# A nanobody against a helical face of a Brucella VapC toxin

The surface this nanobody covers is built mostly from helices, with short stretches of loop between them, and it mixes aliphatic and aromatic side chains with polar ones. It belongs to a VapC family toxin from a type II toxin-antitoxin system of Brucella.

Target sequence: MTTFVDTNILLCMSNPNEEHHQWAIDEFIKCKEAGPTVICDIVYSEFSVGMKNKSDVDTAISAFSVDRLPYTDDALFNAGKVFQIYRHKHKGQKTNVLPDFMIGAIASFHGIPLMTLNKKDYTKYFPALKIICPTK

Starting nanobody: EVQLVESGGGLVQTGDSLRLSCAASGSDIDRYLTAWFRQAPGKQRELVARVLGKDSTAYADFAKVRFTISRDTAKQTVYLQMSSLRPEDTAVYYCAVLQPYPVYWGQGTQVTVSS

This is the structural model for those sequences.
Amino acid sequence: MTTFVDTNILLCMSNPNEEHHQWAIDEFIKCKEAGPTVICDIVYSEFSVGMKNKSDVDTAISAFSVDRLPYTDDALFNAGKVFQIYRHKHKGQKTNVLPDFMIGAIASFHGIPLMTLNKKDYTKYFPALKIICPTK
Amino acid sequence: EVQLVESGGGLVQTGDSLRLSCAASGSDIDRYLTAWFRQAPGKQRELVARVLGKDSTAYADFAKVRFTISRDTAKQTVYLQMSSLRPEDTAVYYCAVLQPYPVYWGQGTQVTVSS
Repeated sequence: MTTFVDTNILLCMSNPNEEHHQWAIDEFIKCKEAGPTVICDIVYSEFSVGMKNKSDVDTAISAFSVDRLPYTDDALFNAGKVFQIYRHKHKGQKTNVLPDFMIGAIASFHGIPLMTLNKKDYTKYFPALKIICPTK
Repeated sequence: EVQLVESGGGLVQTGDSLRLSCAASGSDIDRYLTAWFRQAPGKQRELVARVLGKDSTAYADFAKVRFTISRDTAKQTVYLQMSSLRPEDTAVYYCAVLQPYPVYWGQGTQVTVSS
């Protein structure tokens, strides 16, 4: 069983001071035992924000043993339509949620569970998406 | 600040064993992802082995049978035990500690395996 990994999981596993650090490591290991772990281009880009250079990003991804899953046009289109629905309900007041919709759309399109710290970002707009998150 | 110093490389013959050491200072290595990478001439740097969390290990396919990663938390040292060495294992071996903001690297130690 393949697991899709959100950016906040990679950051959380990397920093022992994170509230959910140990949960993220333990759960990631369980997911790796069950099958491949994958990230999308948006996760790569978001993870890169604090890195000095690309080779450090590639090093970390290699060391976590996560694989890259490319986008399809269907997943990209669905992300756009979910964002359109969001903007209609919120009258365009928040525009910074598109990356989350792109992450949710590719995981939902492939029917792959998403491991994340923030299930609220996904449950409303991707109700069929299985989410792996800490309790409480 | 994290500092990493590798040692234990050298010239050996096919079939020999080596243990590489990576002494860490400024980090609690049992709390961070620690790894060995290698870079052969003309090749890209590649993962050899890593430890995630307390004791979760993973190995590249070429390393699964012949190499063992371990840590000694009292000495703050990461090891790579290499056995049944082959000429294709010739590379500079680097240790890394992944606080991905930043990634810390050692200077590398050369391993040369003659036929």

Residues are numbered sequentially along each chain, not by an antibody scheme. At the start, the binder's CDR1 lies against target Pro16, Ala63 and Phe64, and CDR2 against target Ile25, Phe28 and Ile29. CDR3 reaches a patch that includes target Leu11, Phe47 and Met51, while framework residues rest on target Thr59 and Ala63.

Every structure and outcome here is computed, and none is measured in a laboratory. Each variant makes its swaps in the best binder so far, called the incumbent.

## 1. Q99E/Y101L

Predicted affinity for the target improves after Q99E/Y101L, and this variant becomes the incumbent. In CDR3, Tyr101 lies against target Leu11, Gly50 and Met51 and hydrogen-bonds to the backbone of target Phe47. Leucine gives up that bond but packs against this whole patch, Phe47 included, which suggests that a compact nonpolar side chain suits it. Glu99 loses the glutamine's faint contact with target Ser14, while binder Leu52 and Leu98 gain contact with target Phe64. Neither swap can be credited alone.

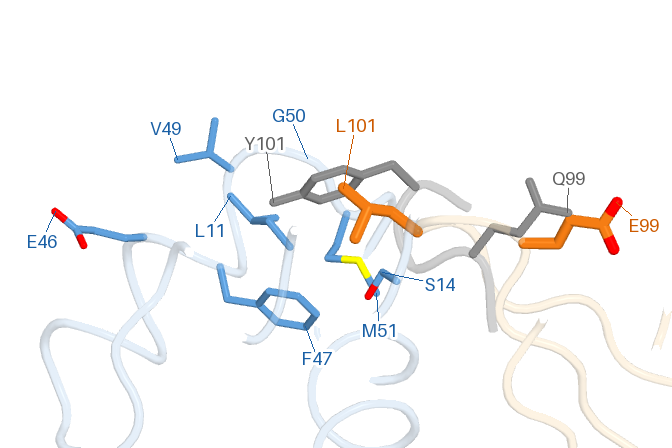
Y101L and Q99E near target Leu11, Ser14, Phe47, Gly50 and Met51, with old side chains gray, new ones orange and target residues blue. Only one of the repeated predictions is pictured each time, with dashes for its possible hydrogen bonds; the discussion ignores those that don't recur across predictions.

## 2. G53S/P100V

The G53S/P100V variant is predicted to be a far worse binder than the incumbent. In CDR2, Ser53 grazes target Ile25, as glycine does, and also Ile29. In CDR3, Val100 keeps proline's contact with target Asn15 and adds a backbone hydrogen bond with target Ser14. Binder Arg31 gains a bond to target Asn17, but binder Leu101 loses target Leu11 and Phe47. The lost nonpolar packing may outweigh the new bonds.

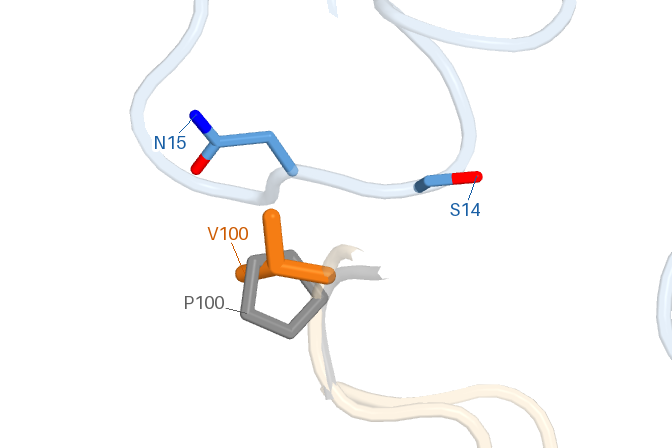
P100V beside target Ser14 and Asn15.

## 3. A35L/L98M/V103N

With A35L/L98M/V103N, modelled binding gets much worse. In the incumbent's CDR3, Leu98 rests on target Ala60 and Phe64, and Val103 on target Asp56 and Thr59. Ala35 in CDR1 has no lasting contact with the target. The variant cannot be placed reliably, so its contacts are unknown. Altering both CDR3 side chains may spoil their fit, or Leu35 may crowd the nanobody itself.

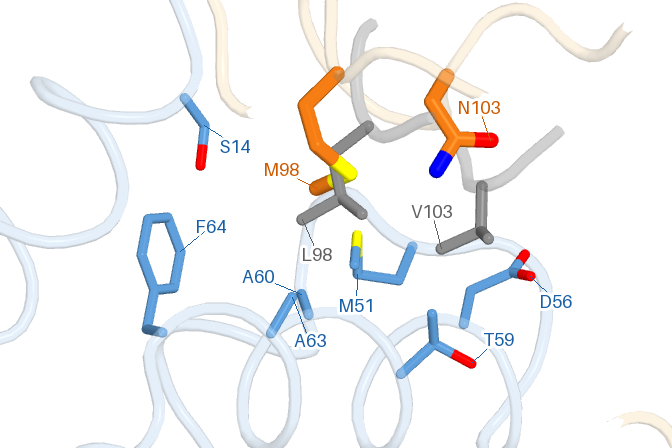
L98M and V103N near target Asp56, Thr59, Ala60 and Phe64.

## 4. L33P/G53A

Computed affinity falls sharply after L33P/G53A. Leu33 in CDR1 normally covers target Ala63 and Phe64, while binder Gly53 only brushes target Ile25. No dependable complex emerges for the variant. Proline shortens the nonpolar side chain and removes a backbone NH, so it could disturb both packing and loop shape, though Ala53 may also contribute.

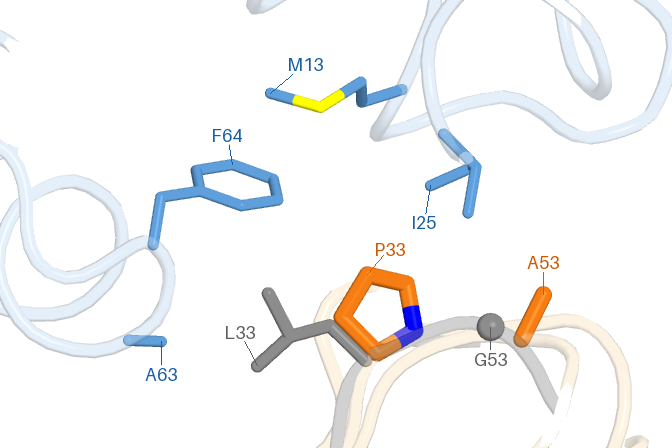
L33P and G53A with target Met13, Ile25, Ala63 and Phe64.

## 5. R31L/G53S/L101Q

The R31L/G53S/L101Q variant is expected to bind far more weakly than the incumbent. Binder Gln101 stays against target Gly50 and Met51 and hydrogen-bonds to the Gly50 backbone, but gives up target Leu11 and Phe47. Binder Leu98 also loses target Phe64. In CDR1, Leu31 only skims target Pro16 and His21, where arginine packs against Pro16, and binder Ser53 lightly touches target Gln22, Ile25 and Ile29. A new salt bridge from binder Lys54 to target Asp26 apparently cannot make up for the thinner nonpolar contact.

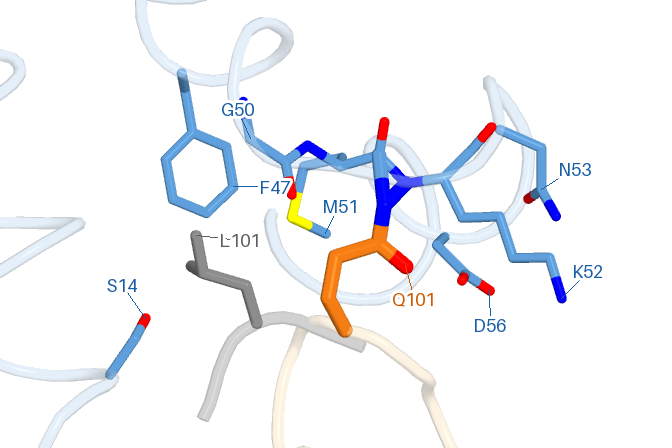
L101Q among target Ser14, Phe47, Gly50 and Met51.

## 6. G53E/S56T/L101D

When it comes to G53E/S56T/L101D, predicted binding gets far worse. CDR2 gains contacts: Glu53 packs against target His21 and Ile25 and hydrogen-bonds to the histidine, and Lys54 forms a salt bridge with target Asp26. Binder Thr56 keeps target Ile29, and binder Arg31 bonds to target Asn17.

In CDR3, however, Asp101 loses target Leu11 and Phe47 and scarcely reaches Gly50 and Met51, while binder Leu98 trades target Phe64 for Ala63. A short, charged side chain is costly to strip of water beside a nonpolar patch, which plausibly accounts for part of the loss.

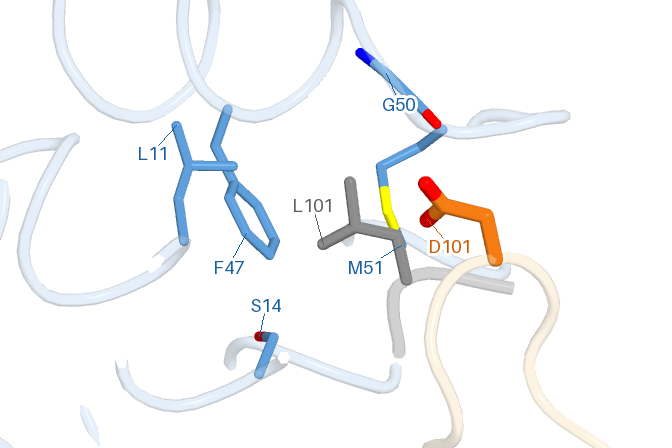
L101D with target Leu11, Phe47, Gly50 and Met51.

## 7. Y32R/A35F/L101W

Modelled affinity is greatly reduced after Y32R/A35F/L101W. The swaps remove the Tyr32 ring from target Pro16, enlarge binder position 35, and put a bulky indole where Leu101 meets target Leu11, Phe47, Gly50 and Met51. The variant's position on the target is uncertain, so crowding is only a possible explanation.

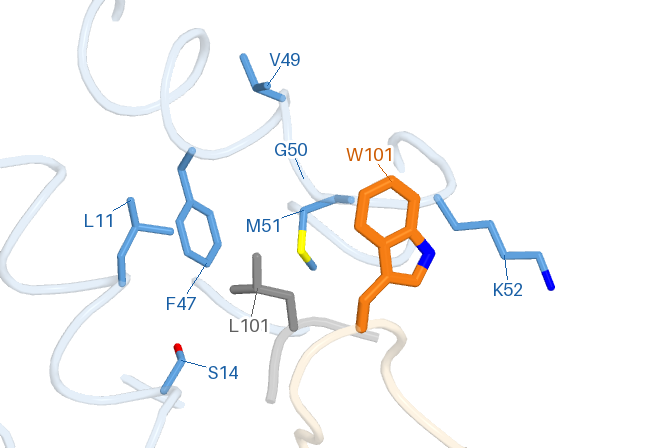
L101W, laid onto the earlier design's pose, near target Leu11, Phe47, Gly50 and Met51.

## 8. R31I/S56Y

The R31I/S56Y variant is computed to be a much poorer binder than the incumbent. Ile31 in CDR1 still lies on target Pro16, and Tyr56 in CDR2 still lies on target Ile29. Farther away, framework Trp105 gains a hydrogen bond to target Asp56, and binder Leu101 loses target Met51. These modest changes do not readily explain so large a drop.

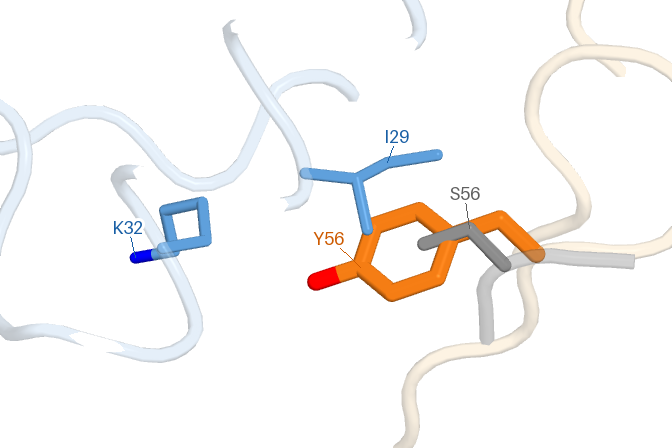
S56Y beside target Ile29 and Lys32.

## 9. L33F/L101F

With L33F/L101F, predicted binding weakens greatly. Both binder leucines occupy nonpolar sites, Leu33 on target Ala63 and Phe64, and Leu101 on the patch around target Phe47. Phenylalanine is also hydrophobic, yet no trustworthy arrangement of the complex results. This suggests that at least one site is sensitive to shape, since a flat, rigid ring fills space differently from a branched chain.

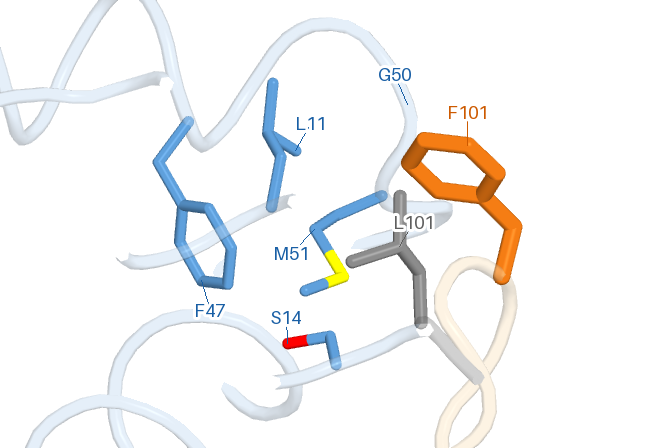
L101F among target Leu11, Phe47, Gly50 and Met51.

## 10. L33R/R50L

Expected affinity drops steeply after L33R/R50L. In the incumbent, Leu33 and CDR2's Arg50 share target Ala63 and Phe64: the leucine supplies nonpolar packing, and the arginine hydrogen-bonds to their backbone while leaning on Ala63. Exchanging the two preserves composition but leaves the binding mode unresolved. The likely lesson is that hydrogen-bond donors and nonpolar surface must each be in the proper place.

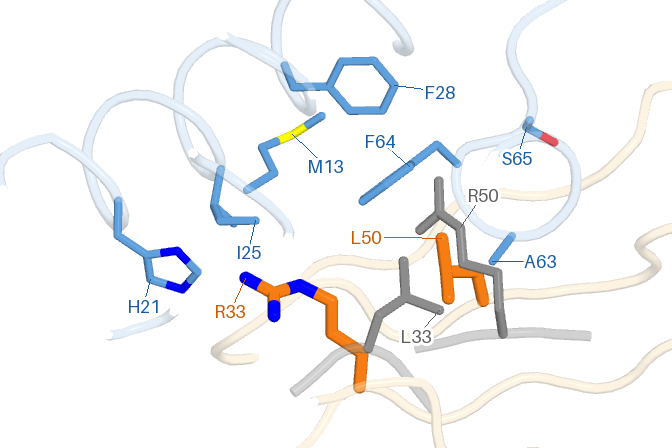
L33R and R50L near target Phe28, Ala63, Phe64 and Ser65.

## 11. R31D/G53A/S56G

The R31D/G53A/S56G variant is predicted to be a worse binder than the incumbent. Binder Asp31 keeps the contact with target Pro16 despite the reversed charge. In CDR2, the Ala53 methyl group settles against target Ile25, while Gly56 retains only a trace of serine's contact with target Ile29. That loosened contact, altered loop flexibility or the charge reversal could each be responsible.

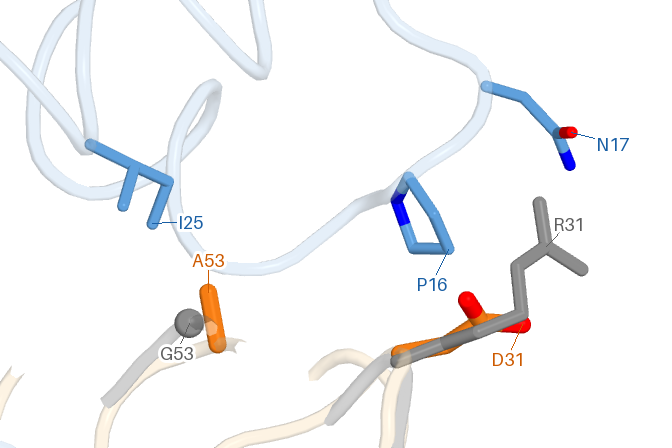
R31D and G53A with target Pro16, Asn17 and Ile25.

## 12. L33W/R50A

As for L33W/R50A, computed binding gets far worse. Alanine at binder position 50 cannot make arginine's side-chain hydrogen bonds to the backbone of target Ala63 and Phe64, and tryptophan needs much more room than Leu33 on the same residues. The variant has no reliable placement, and shrinking one side chain does not appear to compensate for enlarging the other.

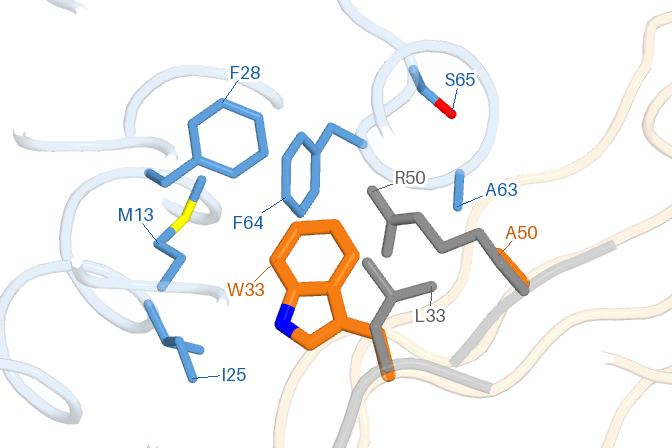
L33W and R50A near target Phe28, Ala63, Phe64 and Ser65.

## 13. Y32F/L33V

Predicted affinity is much lower after Y32F/L33V. Both CDR1 swaps are conservative: one removes the hydroxyl from the ring lying on target Pro16, and the other shortens the side chain covering target Ala63 and Phe64. Even so, the complex cannot be modelled with confidence. Valine may fall short of its partners, although a role for the hydroxyl is not excluded.

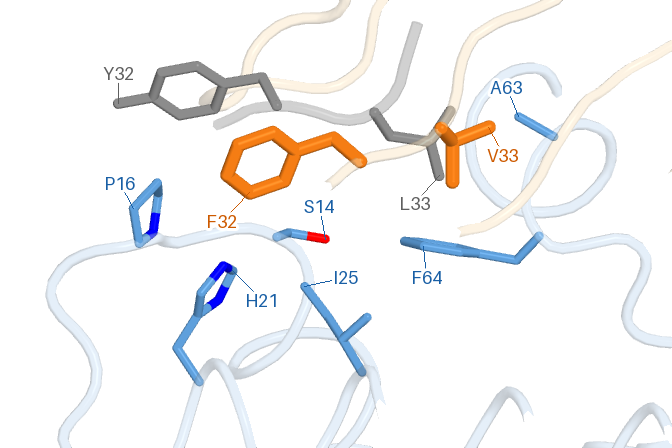
L33V and Y32F with target Pro16, Ala63 and Phe64.

## 14. Y32W/L33V/S56F

The Y32W/L33V/S56F variant is modelled as a far weaker binder than the incumbent. It puts larger, aromatic side chains at the positions facing target Pro16 and Ile29, and again shortens binder Leu33. Its contacts are too uncertain to read. Sharing Val33 with the preceding variant casts suspicion on that swap without isolating it.

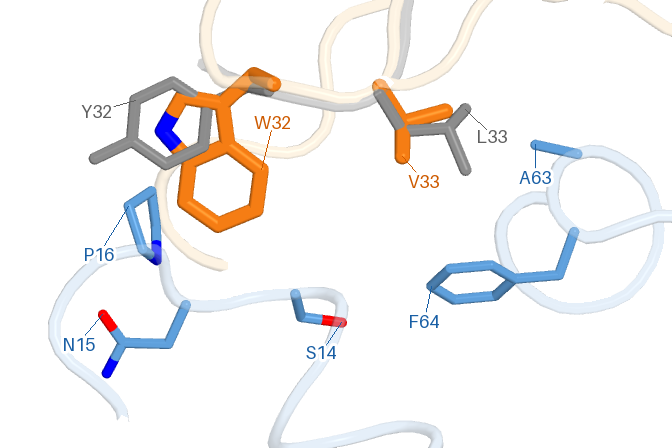
Y32W and L33V, laid onto the earlier design's pose, near target Pro16, Ala63 and Phe64.

## 15. G53N/S56D

With G53N/S56D, binding is expected to get much worse. Locally little seems amiss, as binder Asn53 packs against target Ile25, binder Asp56 stays on target Ile29, and binder Arg31 gains a hydrogen bond to target Asn17. Yet both CDR2 swaps set strongly polar groups beside isoleucines, and binder Leu101 loses target Leu11. Either effect may contribute, as may the loss of glycine's backbone freedom.

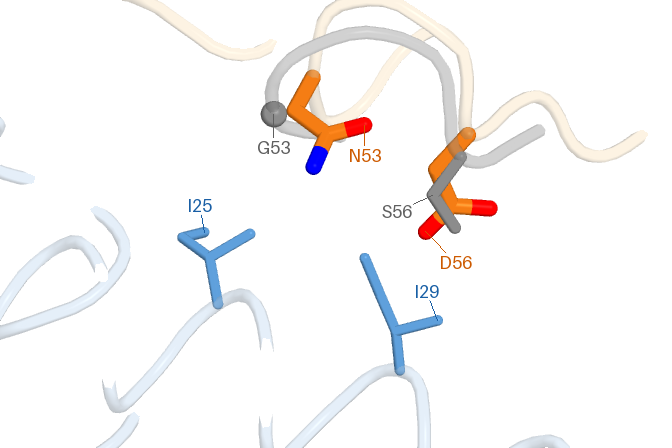
G53N and S56D beside target Ile25 and Ile29.

## 16. D30G/R31L/A58F

Computed affinity improves after D30G/R31L/A58F, and all three swaps pass into the new incumbent. In CDR2, Ala58 hardly reaches target Ser65, whereas Phe58 packs against both Ser65 and target Lys32, whose long side chain can lie along an aromatic ring. Binder Arg50 also gains a hydrogen bond to target Ser65. In CDR1, position 30 has no persistent target contact before or after, and Leu31 touches target Pro16 more lightly than arginine does. The contacts point to Phe58 as a source of the gain, but it is not tested alone.

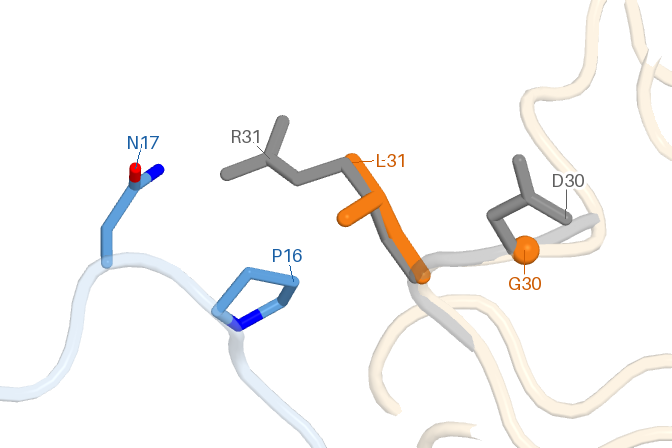
R31L and D30G near target Pro16 and Asn17.

## 17. P100V/P102T

The P100V/P102T variant is predicted to be a better binder than the incumbent, and replaces it. In CDR3, Val100 keeps the contact with target Asn15 and adds a backbone-to-backbone hydrogen bond with target Ser14, plausibly through the NH that proline lacks. Binder position 102 makes no stable target contact as either residue.

The same bond appears in variant 2, which fares far worse, but there binder Leu101 loses packing that it retains here. The accompanying swaps and the incumbent both differ, so the value of P100V alone remains open.

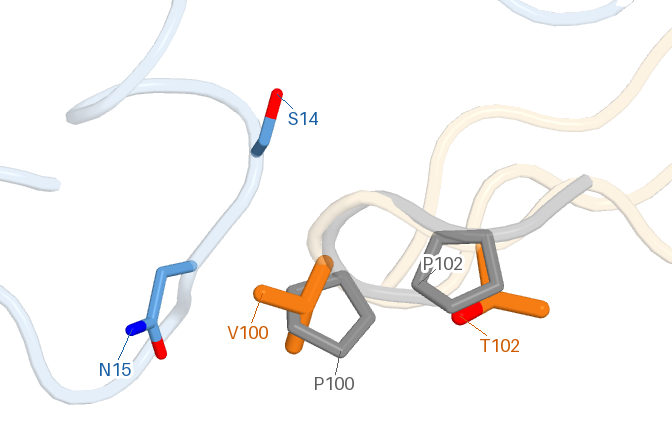
P100V and P102T beside target Ser14 and Asn15.

## The final design and what the target wants

The best design overall is variant 17, which carries D30G/R31L/A58F/Q99E/P100V/Y101L/P102T. It is predicted to bind far better than the starting nanobody, and its interface is modelled with confidence.

Final sequence: EVQLVESGGGLVQTGDSLRLSCAASGSDIGLYLTAWFRQAPGKQRELVARVLGKDSTFYADFAKVRFTISRDTAKQTVYLQMSSLRPEDTAVYYCAVLEVLTVYWGQGTQVTVSS

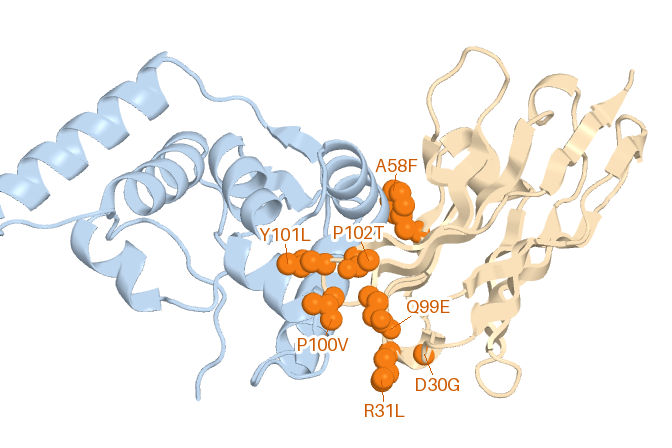
The whole final complex, with the target pale blue, the binder pale orange and the side chains that differ from the start as orange spheres.

The predictions favor medium-sized aliphatic side chains on the target's nonpolar patches. Binder Leu101 covers target Leu11, Phe47, Gly50 and Met51, while binder Leu33, Leu52 and Leu98 converge on target Phe64. Around them, binder Tyr32 rests on target Pro16 and Val103 on target Asp56 and Thr59, with framework Phe37, Leu47 and Trp105 lining the target helix from Thr59 to Ala63.

The favored hydrogen bonds accompany this packing. Binder Arg50 engages the backbone of target Ala63 and also Ser65, and the backbone of binder Val100 pairs with target Ser14. An aromatic ring at binder position 58 extends the interface to target Lys32.

The predictions disfavor every variant that replaces binder Leu33, Tyr32, Ala35, Arg50, Gly53 or Ser56, or that exchanges Leu101 for a polar, charged or aromatic residue. Because swaps always come in combination, these are cautions rather than rules for single positions. Above all, the predictions favor keeping Leu101 fully seated: whenever its packing is lost in part, new hydrogen bonds or salt bridges elsewhere fail to rescue the design.